Minibinder design against a PhnB-like domain-containing protein from Bacillota

Target sequence: MPILIPTFNFSGKCEEALKLYQKAFDAKLLCMLRYSDADKRDYHWELTEEQKKYVYHSELLIGNQRIMLSDNIDVPFMTSYATFLTVIFDTKEEVQKAYDVLKENSTTIYPLDSTTYSSCRVVFIDKFGFRWGLMTEQTER

Starting binder, 82 residues: SDGVLIVDDAGFEGLTPREKLEKLKRLYKNIKNVSKAMRRMFLSVLRRKAKKFKKELDKTDPEAGKEVLELYKEIEKDLKNS

Modelled complex:
Amino acid sequence: MPILIPTFNFSGKCEEALKLYQKAFDAKLLCMLRYSDADKRDYHWELTEEQKKYVYHSELLIGNQRIMLSDNIDVPFMTSYATFLTVIFDTKEEVQKAYDVLKENSTTIYPLDSTTYSSCRVVFIDKFGFRWGLMTEQTER
Amino acid sequence: SDGVLIVDDAGFEGLTPREKLEKLKRLYKNIKNVSKAMRRMFLSVLRRKAKKFKKELDKTDPEAGKEVLELYKEIEKDLKNS
């Protein structure tokens, strides 16, 4: 049976994102491995001192969902806003807290407001270029 | 800290040989936190560190050298079974 795990690539900012997402989502850091300890057979260049500190692999737990995060430094990539993650919270306070942590240097798509299906929703692109939706699962007017 | 598997050299700086062994034991206990798909990668890293620490400990604390050898064997068994 397949297992689906959302995976995030960064260009040297992965550790910063790990700290930010832990604050925003009360996420649990499960593991982290730096390039300095990665198996040299798994990459094909000489690491700079800066690159040795980058994250080769990490995993966070957001609620019950594991995500994987790493610095991808050997190939170019670009972010796309067509695919994104939605994080559903029990309360407006939790949405507000997560957004307050993530909003600095973000780009708003839909501002924090109520909808017909959610008492509190915001959609934005964070400072790393990843799109998020944060919302409550209930309405309260 | 507790319940997380973070592998980096900075986490071992300034530790005594016995403290390094105890930290390596804690890291190995946390292998269950790593996704099954990536667990072999982390086990291989811990095996390399155990081998490195054994070389140091055999010279400075032979009793700890024996303990890290037992840890190395346990990690090897997990690698063969995973």

The site on the PhnB-like protein is a sheet surface comprising L29 to R34, Y56, H57, E59, R66 and M68, plus the loop from S36 to D39. The binder's first strand pairs with target L30 and M32, its second helix lies across L33 and H57, and the loop before that helix reaches E59 and R66. All structures and binding changes here come from computation, with nothing measured in the lab.

Step 1 is V45A, in the binder's second helix, where the valine rests on target L33. The change is predicted to improve binding. Alanine only grazes L33 and D37, so added contact does not explain the gain; a smaller side chain that favors helices may let this helix settle more comfortably. V45A is carried forward as the running best.

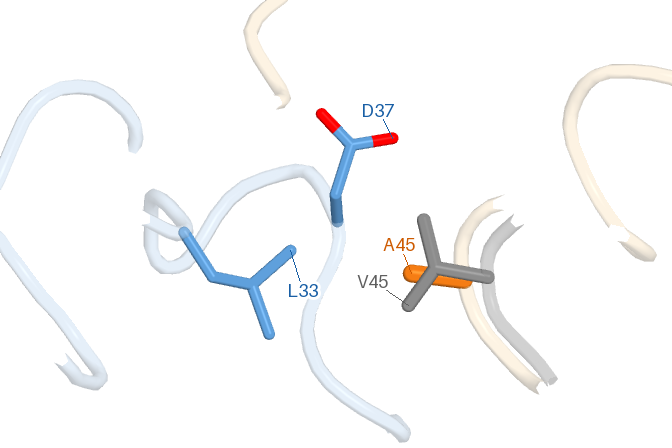
V45A beside target L33 and D37, with the old side chain gray, the new one orange and target residues blue. In every panel, a dashed line is a polar contact in that particular model; a bond that most other predictions lack is treated as absent in the text.

Step 2 is V4P+L5V+F53L. Binder V4 lies against target L29 and L30, L5 pairs with the backbone of L30 and M32 while touching C31, and F53 has no lasting target contact. Judged against the running best, this variant's predicted hold is firmer. P4 and V5 preserve the packing on L29 and L30 and the pairing, and L53 stays off the target. Binder V5 loses C31, I6 loses M32 and M41 loses L33. Proline's rigidity and valine's preference for strands may steady the pairing, though no change can be credited alone. All three join V45A in the running best.

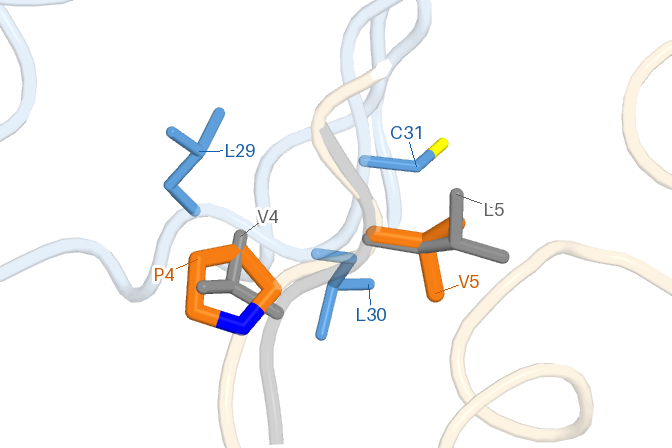
V4P and L5V beside target L29, L30 and C31.

Step 3 is R48N. This arginine in the second helix forms a salt bridge with target D39 and a hydrogen bond to the backbone of D37. Applied to this binder, R48N is predicted to be roughly neutral. The shorter asparagine makes no stable contact, which suggests that those links contribute little, perhaps because water competes for them. The running best keeps R48.

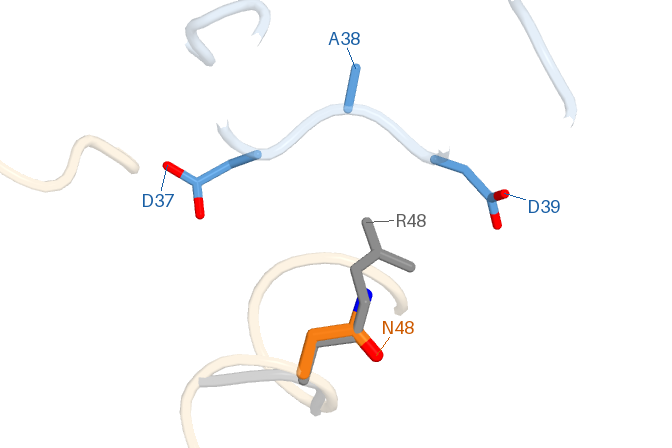
R48N near target D37, A38 and D39.

Step 4 is V7S. Binder V7 pairs with the backbone of target M32 and R34 and sits against L33 and D37. In silico, V7S should leave affinity about the same. Serine retains these contacts and hydrogen-bonds to D37; binder D8 adds a backbone hydrogen bond to D37, and M41 regains L33. The polar gains may offset the smaller hydrophobic surface. V7 stays.

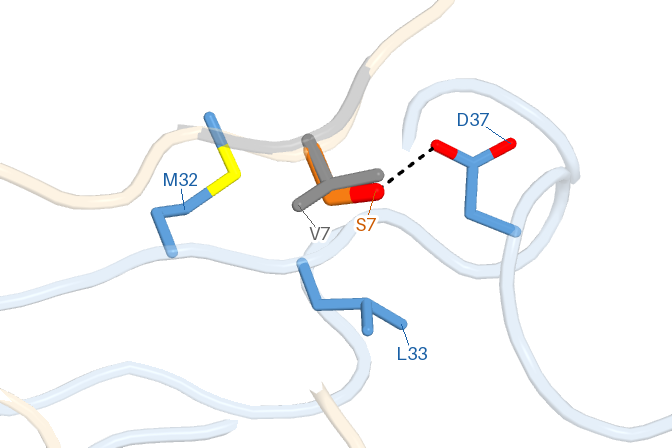
V7S with target M32, L33 and D37.

Step 5 is P4V+I6V+N33E. Binder P4 touches target L29 and L30, I6 touches L29, and N33 lies on L30 with a backbone hydrogen bond to R66. The combination has essentially no predicted effect on binding. V4 pairs with the backbone of L29, V6 shifts to M32, and V5 picks up C31. E33 keeps the R66 bond but trades L30 for a salt bridge with target K28. Gains and losses may cancel, and the running best stands.

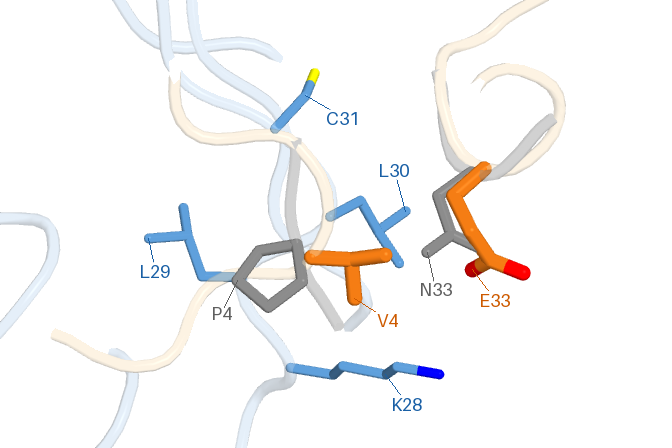
P4V and N33E alongside target K28 to C31.

Step 6 is V7E+M41F+F42S. Binder V7 pairs with the target strand beside L33 and D37, M41 leans on Y56 and H57, and F42 covers C31, M32, L33 and H57. The variant's predicted hold is far looser than the running best's, and it is dropped. It cannot be placed reliably on the target, so its contacts are unknown. Removing the broad F42 ring and putting an acid near D37 are both plausible causes.

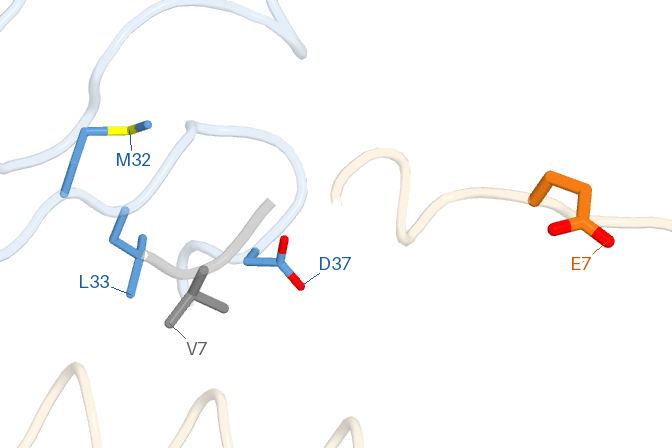
V7E near target M32, L33 and D37, with the variant laid onto the earlier design's pose.

Step 7 is I6L+S35Q+F42W. Binder I6 touches target L29, S35 hydrogen-bonds to E59 through both backbone and side chain while meeting R66, and F42 spans C31 to L33 and H57. The set is predicted to be highly detrimental to binding. L6 only brushes L29 and C31. Q35 reaches target I5 and M68 but loses the side-chain bond to E59, and W42 loses H57. The larger residues may fit poorly, though their effects cannot be separated. None is kept.

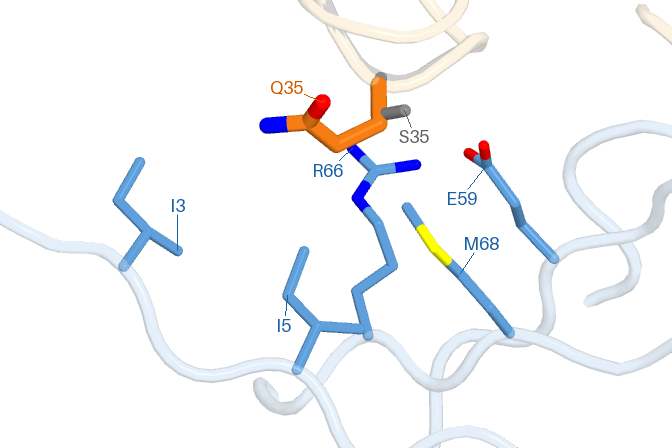
S35Q among target I3, I5, E59, R66 and M68.

Step 8 is N33S+F42E+R48Q. Binder N33 contacts target L30 and R66, F42 covers the patch around L33, and R48 holds D37 and D39. In silico, these changes should lower affinity sharply. S33 keeps only the R66 bond, E42 skims C31 to L33, and Q48 hardly reaches D37. Binder V7 also loses its backbone pairing and its contact with L33. A charge on this largely nonpolar patch probably unsettles the adjoining strand. The variant is set aside.

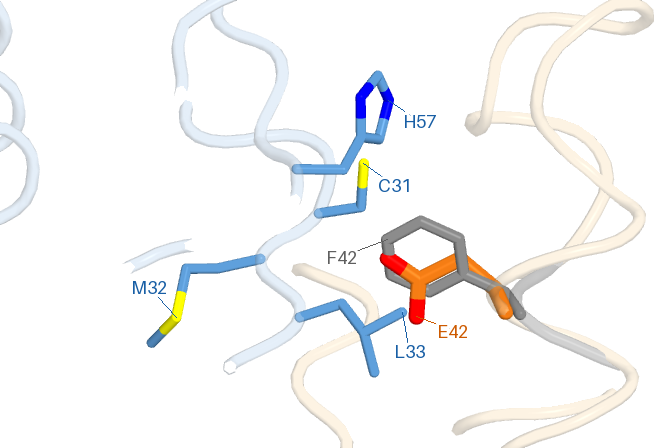
F42E facing target C31, M32, L33 and H57.

Step 9 is V5M+D8Q+F42N. Binder V5 pairs with target L30 and M32, D8 forms a salt bridge with R34, and F42 lies over C31 to L33 and H57. The combination greatly weakens predicted binding and is discarded. No dependable arrangement of the complex emerges. Asparagine is probably a poor substitute for the hydrophobic ring, but losing the acid opposite R34 or a strand-favoring valine could also matter.

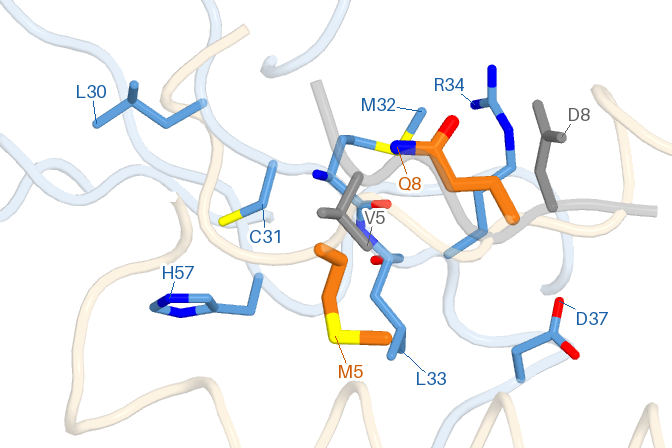
V5M and D8Q near target L30 to R34, with the variant laid onto the earlier design's pose.

Step 10 is D8N+F42W+R48Y. Binder D8 and R48 form salt bridges with target R34 and D39 respectively, and F42 reaches from C31 to H57. Against the running best, the modelled hold is much looser. N8 touches R34 without the charge pairing, W42 again misses H57, and binder V7 loses its backbone bond to R34. New contacts, including Y48 with target K40 and binder S44 with D39, evidently do not compensate. Tryptophan may be too bulky here, though it is not tested alone. Nothing carries forward.

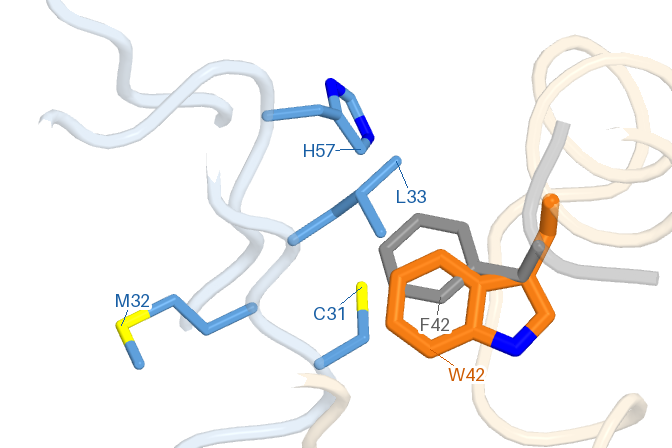
F42W against target C31, M32, L33 and H57.

Step 11 is P4I+S35M+R48M. Binder P4 rests on target L29 and L30, S35 hydrogen-bonds to E59, and R48 engages D37 and D39. These changes are predicted to be detrimental and are not kept. I4 retains only L29, and M48 makes no lasting contact. M35 spreads over target I5, E59, R66 and M68, keeping the backbone bond to E59 but not the side-chain one. As with S35Q, the extra bulk may not make up for the hydroxyl, though the other changes could share the cost.

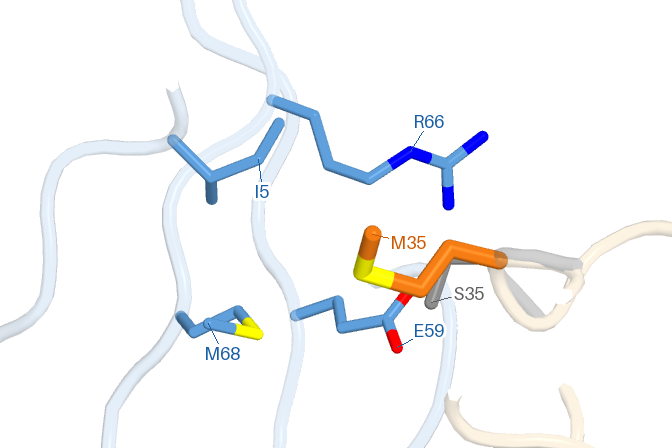
S35M among target I5, E59, R66 and M68.

Step 12 is D8Q+S35K+F42W. Binder D8 pairs its charge with target R34, S35 bonds to E59 beside R66, and F42 sits on C31 to L33 and H57. In silico, affinity should fall steeply, and the running best stands. The binder's placement is too uncertain to read contacts from. A lost salt bridge, a positive charge near R66 and a larger ring could each contribute.

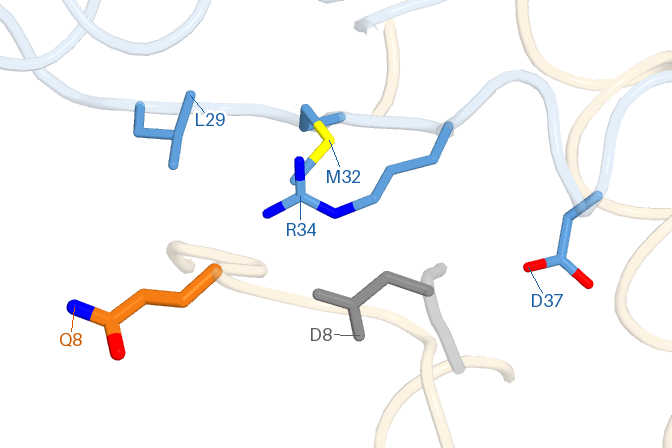
D8Q near target M32, R34 and D37, with the variant laid onto the earlier design's pose.

Step 13 is M41S, at a second-helix methionine that leans on target Y56 and H57. The change has little effect on predicted binding. Serine gives up both contacts and just grazes L33, while binder A45 settles against D37. The methionine's packing therefore seems dispensable, although the running best retains it.

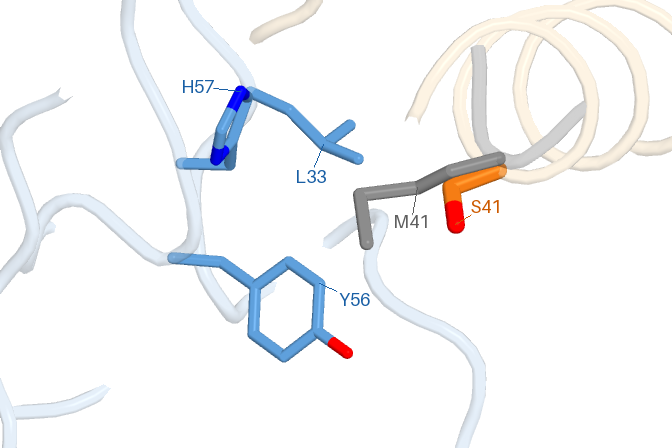
M41S near target L33, Y56 and H57.

Step 14 is V7I+M38Q+F42R. Binder V7 pairs with target M32 and R34, M38 touches H57, and F42 covers H57 and C31 to L33. The predicted hold is far looser than that of the running best, which stays. The variant finds no trustworthy position on the target. Arginine on the nonpolar patch is the likeliest cause, given the other losses that involve F42, but it is not isolated.

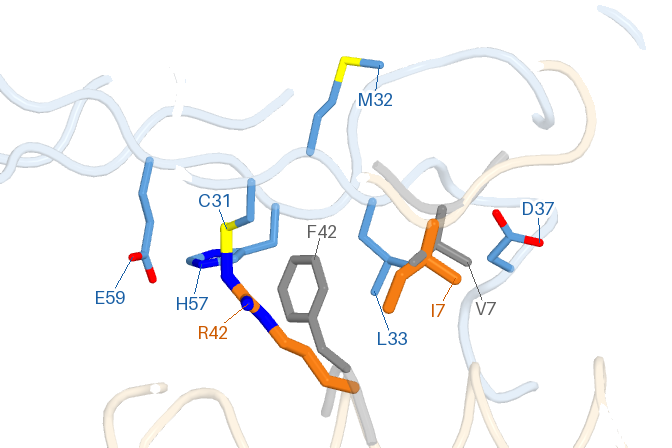
V7I and F42R near target C31 to L33, D37 and H57, with the variant laid onto the earlier design's pose.

Step 15 is R48Q, replacing the binder arginine that holds target D37 and D39. The change is predicted to be about neutral and is not adopted. Glutamine has no persistent contact, and binder M41 regains L33. This agrees with R48N and suggests that the loss in step 8 comes mainly from the other changes there.

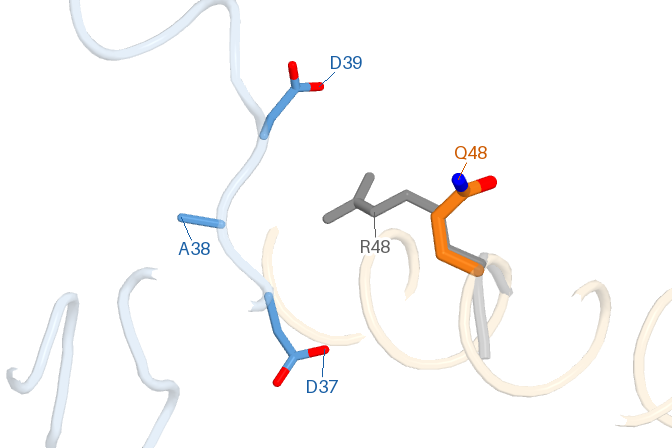
R48Q near target D37, A38 and D39.

Step 16 is M38H, early in the second helix, where the methionine touches target H57. In silico, M38H should hardly alter affinity. Histidine keeps H57 and also reaches target M68, so a ring of similar size apparently serves as well as the flexible chain. M38 remains in the running best.

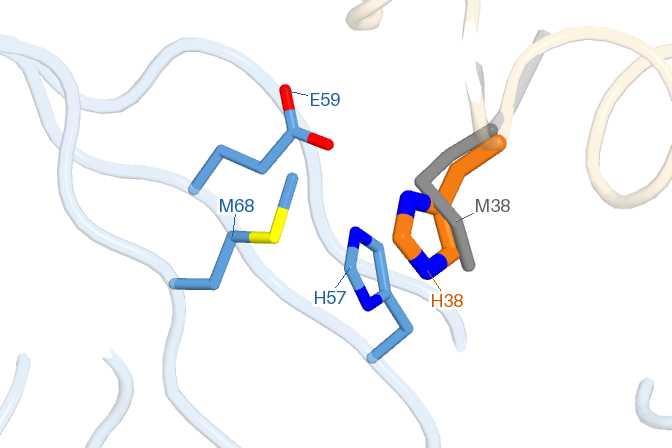
M38H with target H57, E59 and M68.

Step 17 is V34R, in the binder loop before the second helix, where the valine sits on target C31. The change severely weakens predicted binding and is dropped. Arginine leaves C31 to lie on L30 and hydrogen-bond to its backbone. Meanwhile, binder N33 loses its bond to R66, and S35 loses its bonds to E59. The long, charged side chain probably cannot fit the valine's space and displaces the loop.

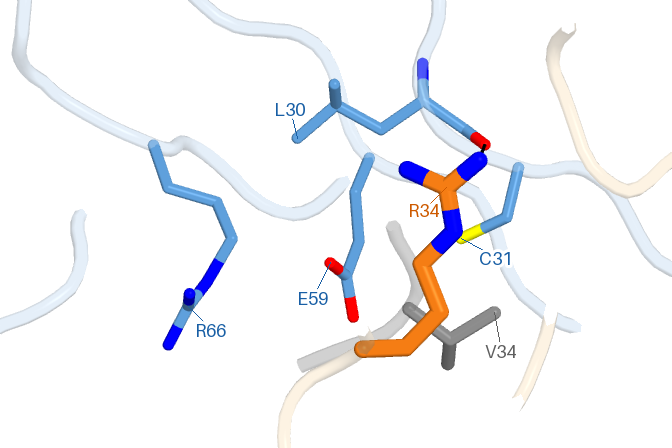
V34R among target L30, C31, E59 and R66.

Step 18 is D2N+D9S+E13K, all in binder loops. D2 and E13 have no regular target contact, while D9 lies near the like charge of target D37. The predicted hold is neither firmer nor looser than the running best's. N2 brushes target K28, S9 makes a backbone hydrogen bond to D37, and K13 stays clear. Relieving the repulsion brings no evident gain, perhaps because water already screens it. The changes are not kept.

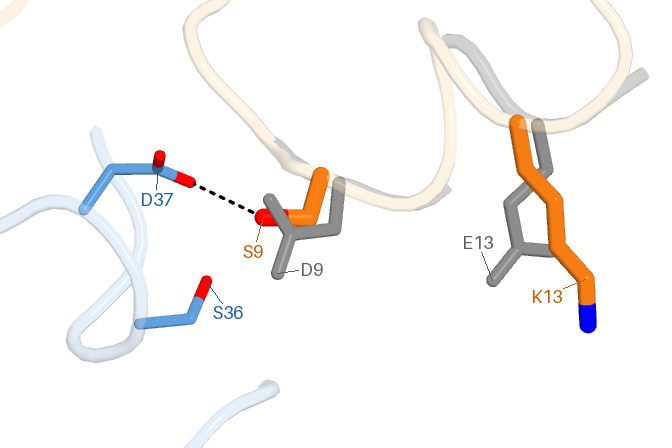
D9S and E13K near target S36 and D37.

The best design overall comes from step 2 and carries V4P+L5V+V45A+F53L. It has a confidently modelled interface and is predicted to bind better than the start.

Final sequence: SDGPVIVDDAGFEGLTPREKLEKLKRLYKNIKNVSKAMRRMFLSALRRKAKKLKKELDKTDPEAGKEVLELYKEIEKDLKNS

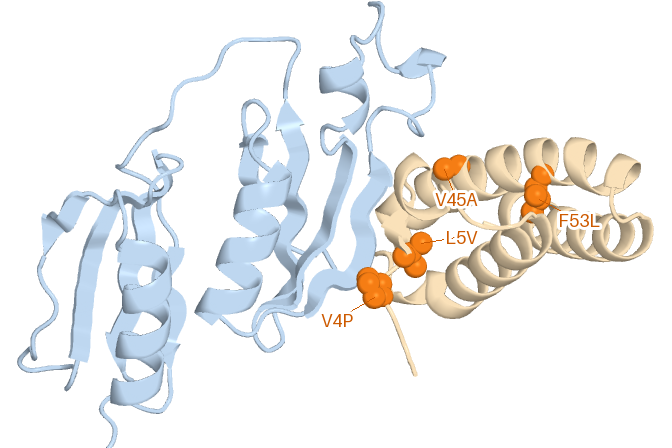
The final complex, with the target pale blue, the binder pale orange and the side chains that differ from the start as orange spheres.

For this target, the predictions favor a binder strand that pairs through positions 5 and 7 with target L30, M32 and R34, alongside hydrophobic cover of C31 to L33 and H57. Phenylalanine at binder position 42 appears central: every variant replacing it fares far worse, although each also carries other changes. The loop does best with a compact nonpolar residue at 34, against target C31, and serine at 35, bonded to E59. Alanine is favored over valine at 45, and P4, V5 and L53 are supported as a group. The acid at 8, opposite target R34, is worth keeping, though its replacements all accompany changes to F42.

Binder positions 7, 38, 41 and 48 tolerate the single substitutions tried, and new polar contacts with target D37 bring no predicted gain. The things to avoid are arginine at 34 and, on the evidence of combined changes, long side chains at 35 and polar, charged or bulkier residues at 42.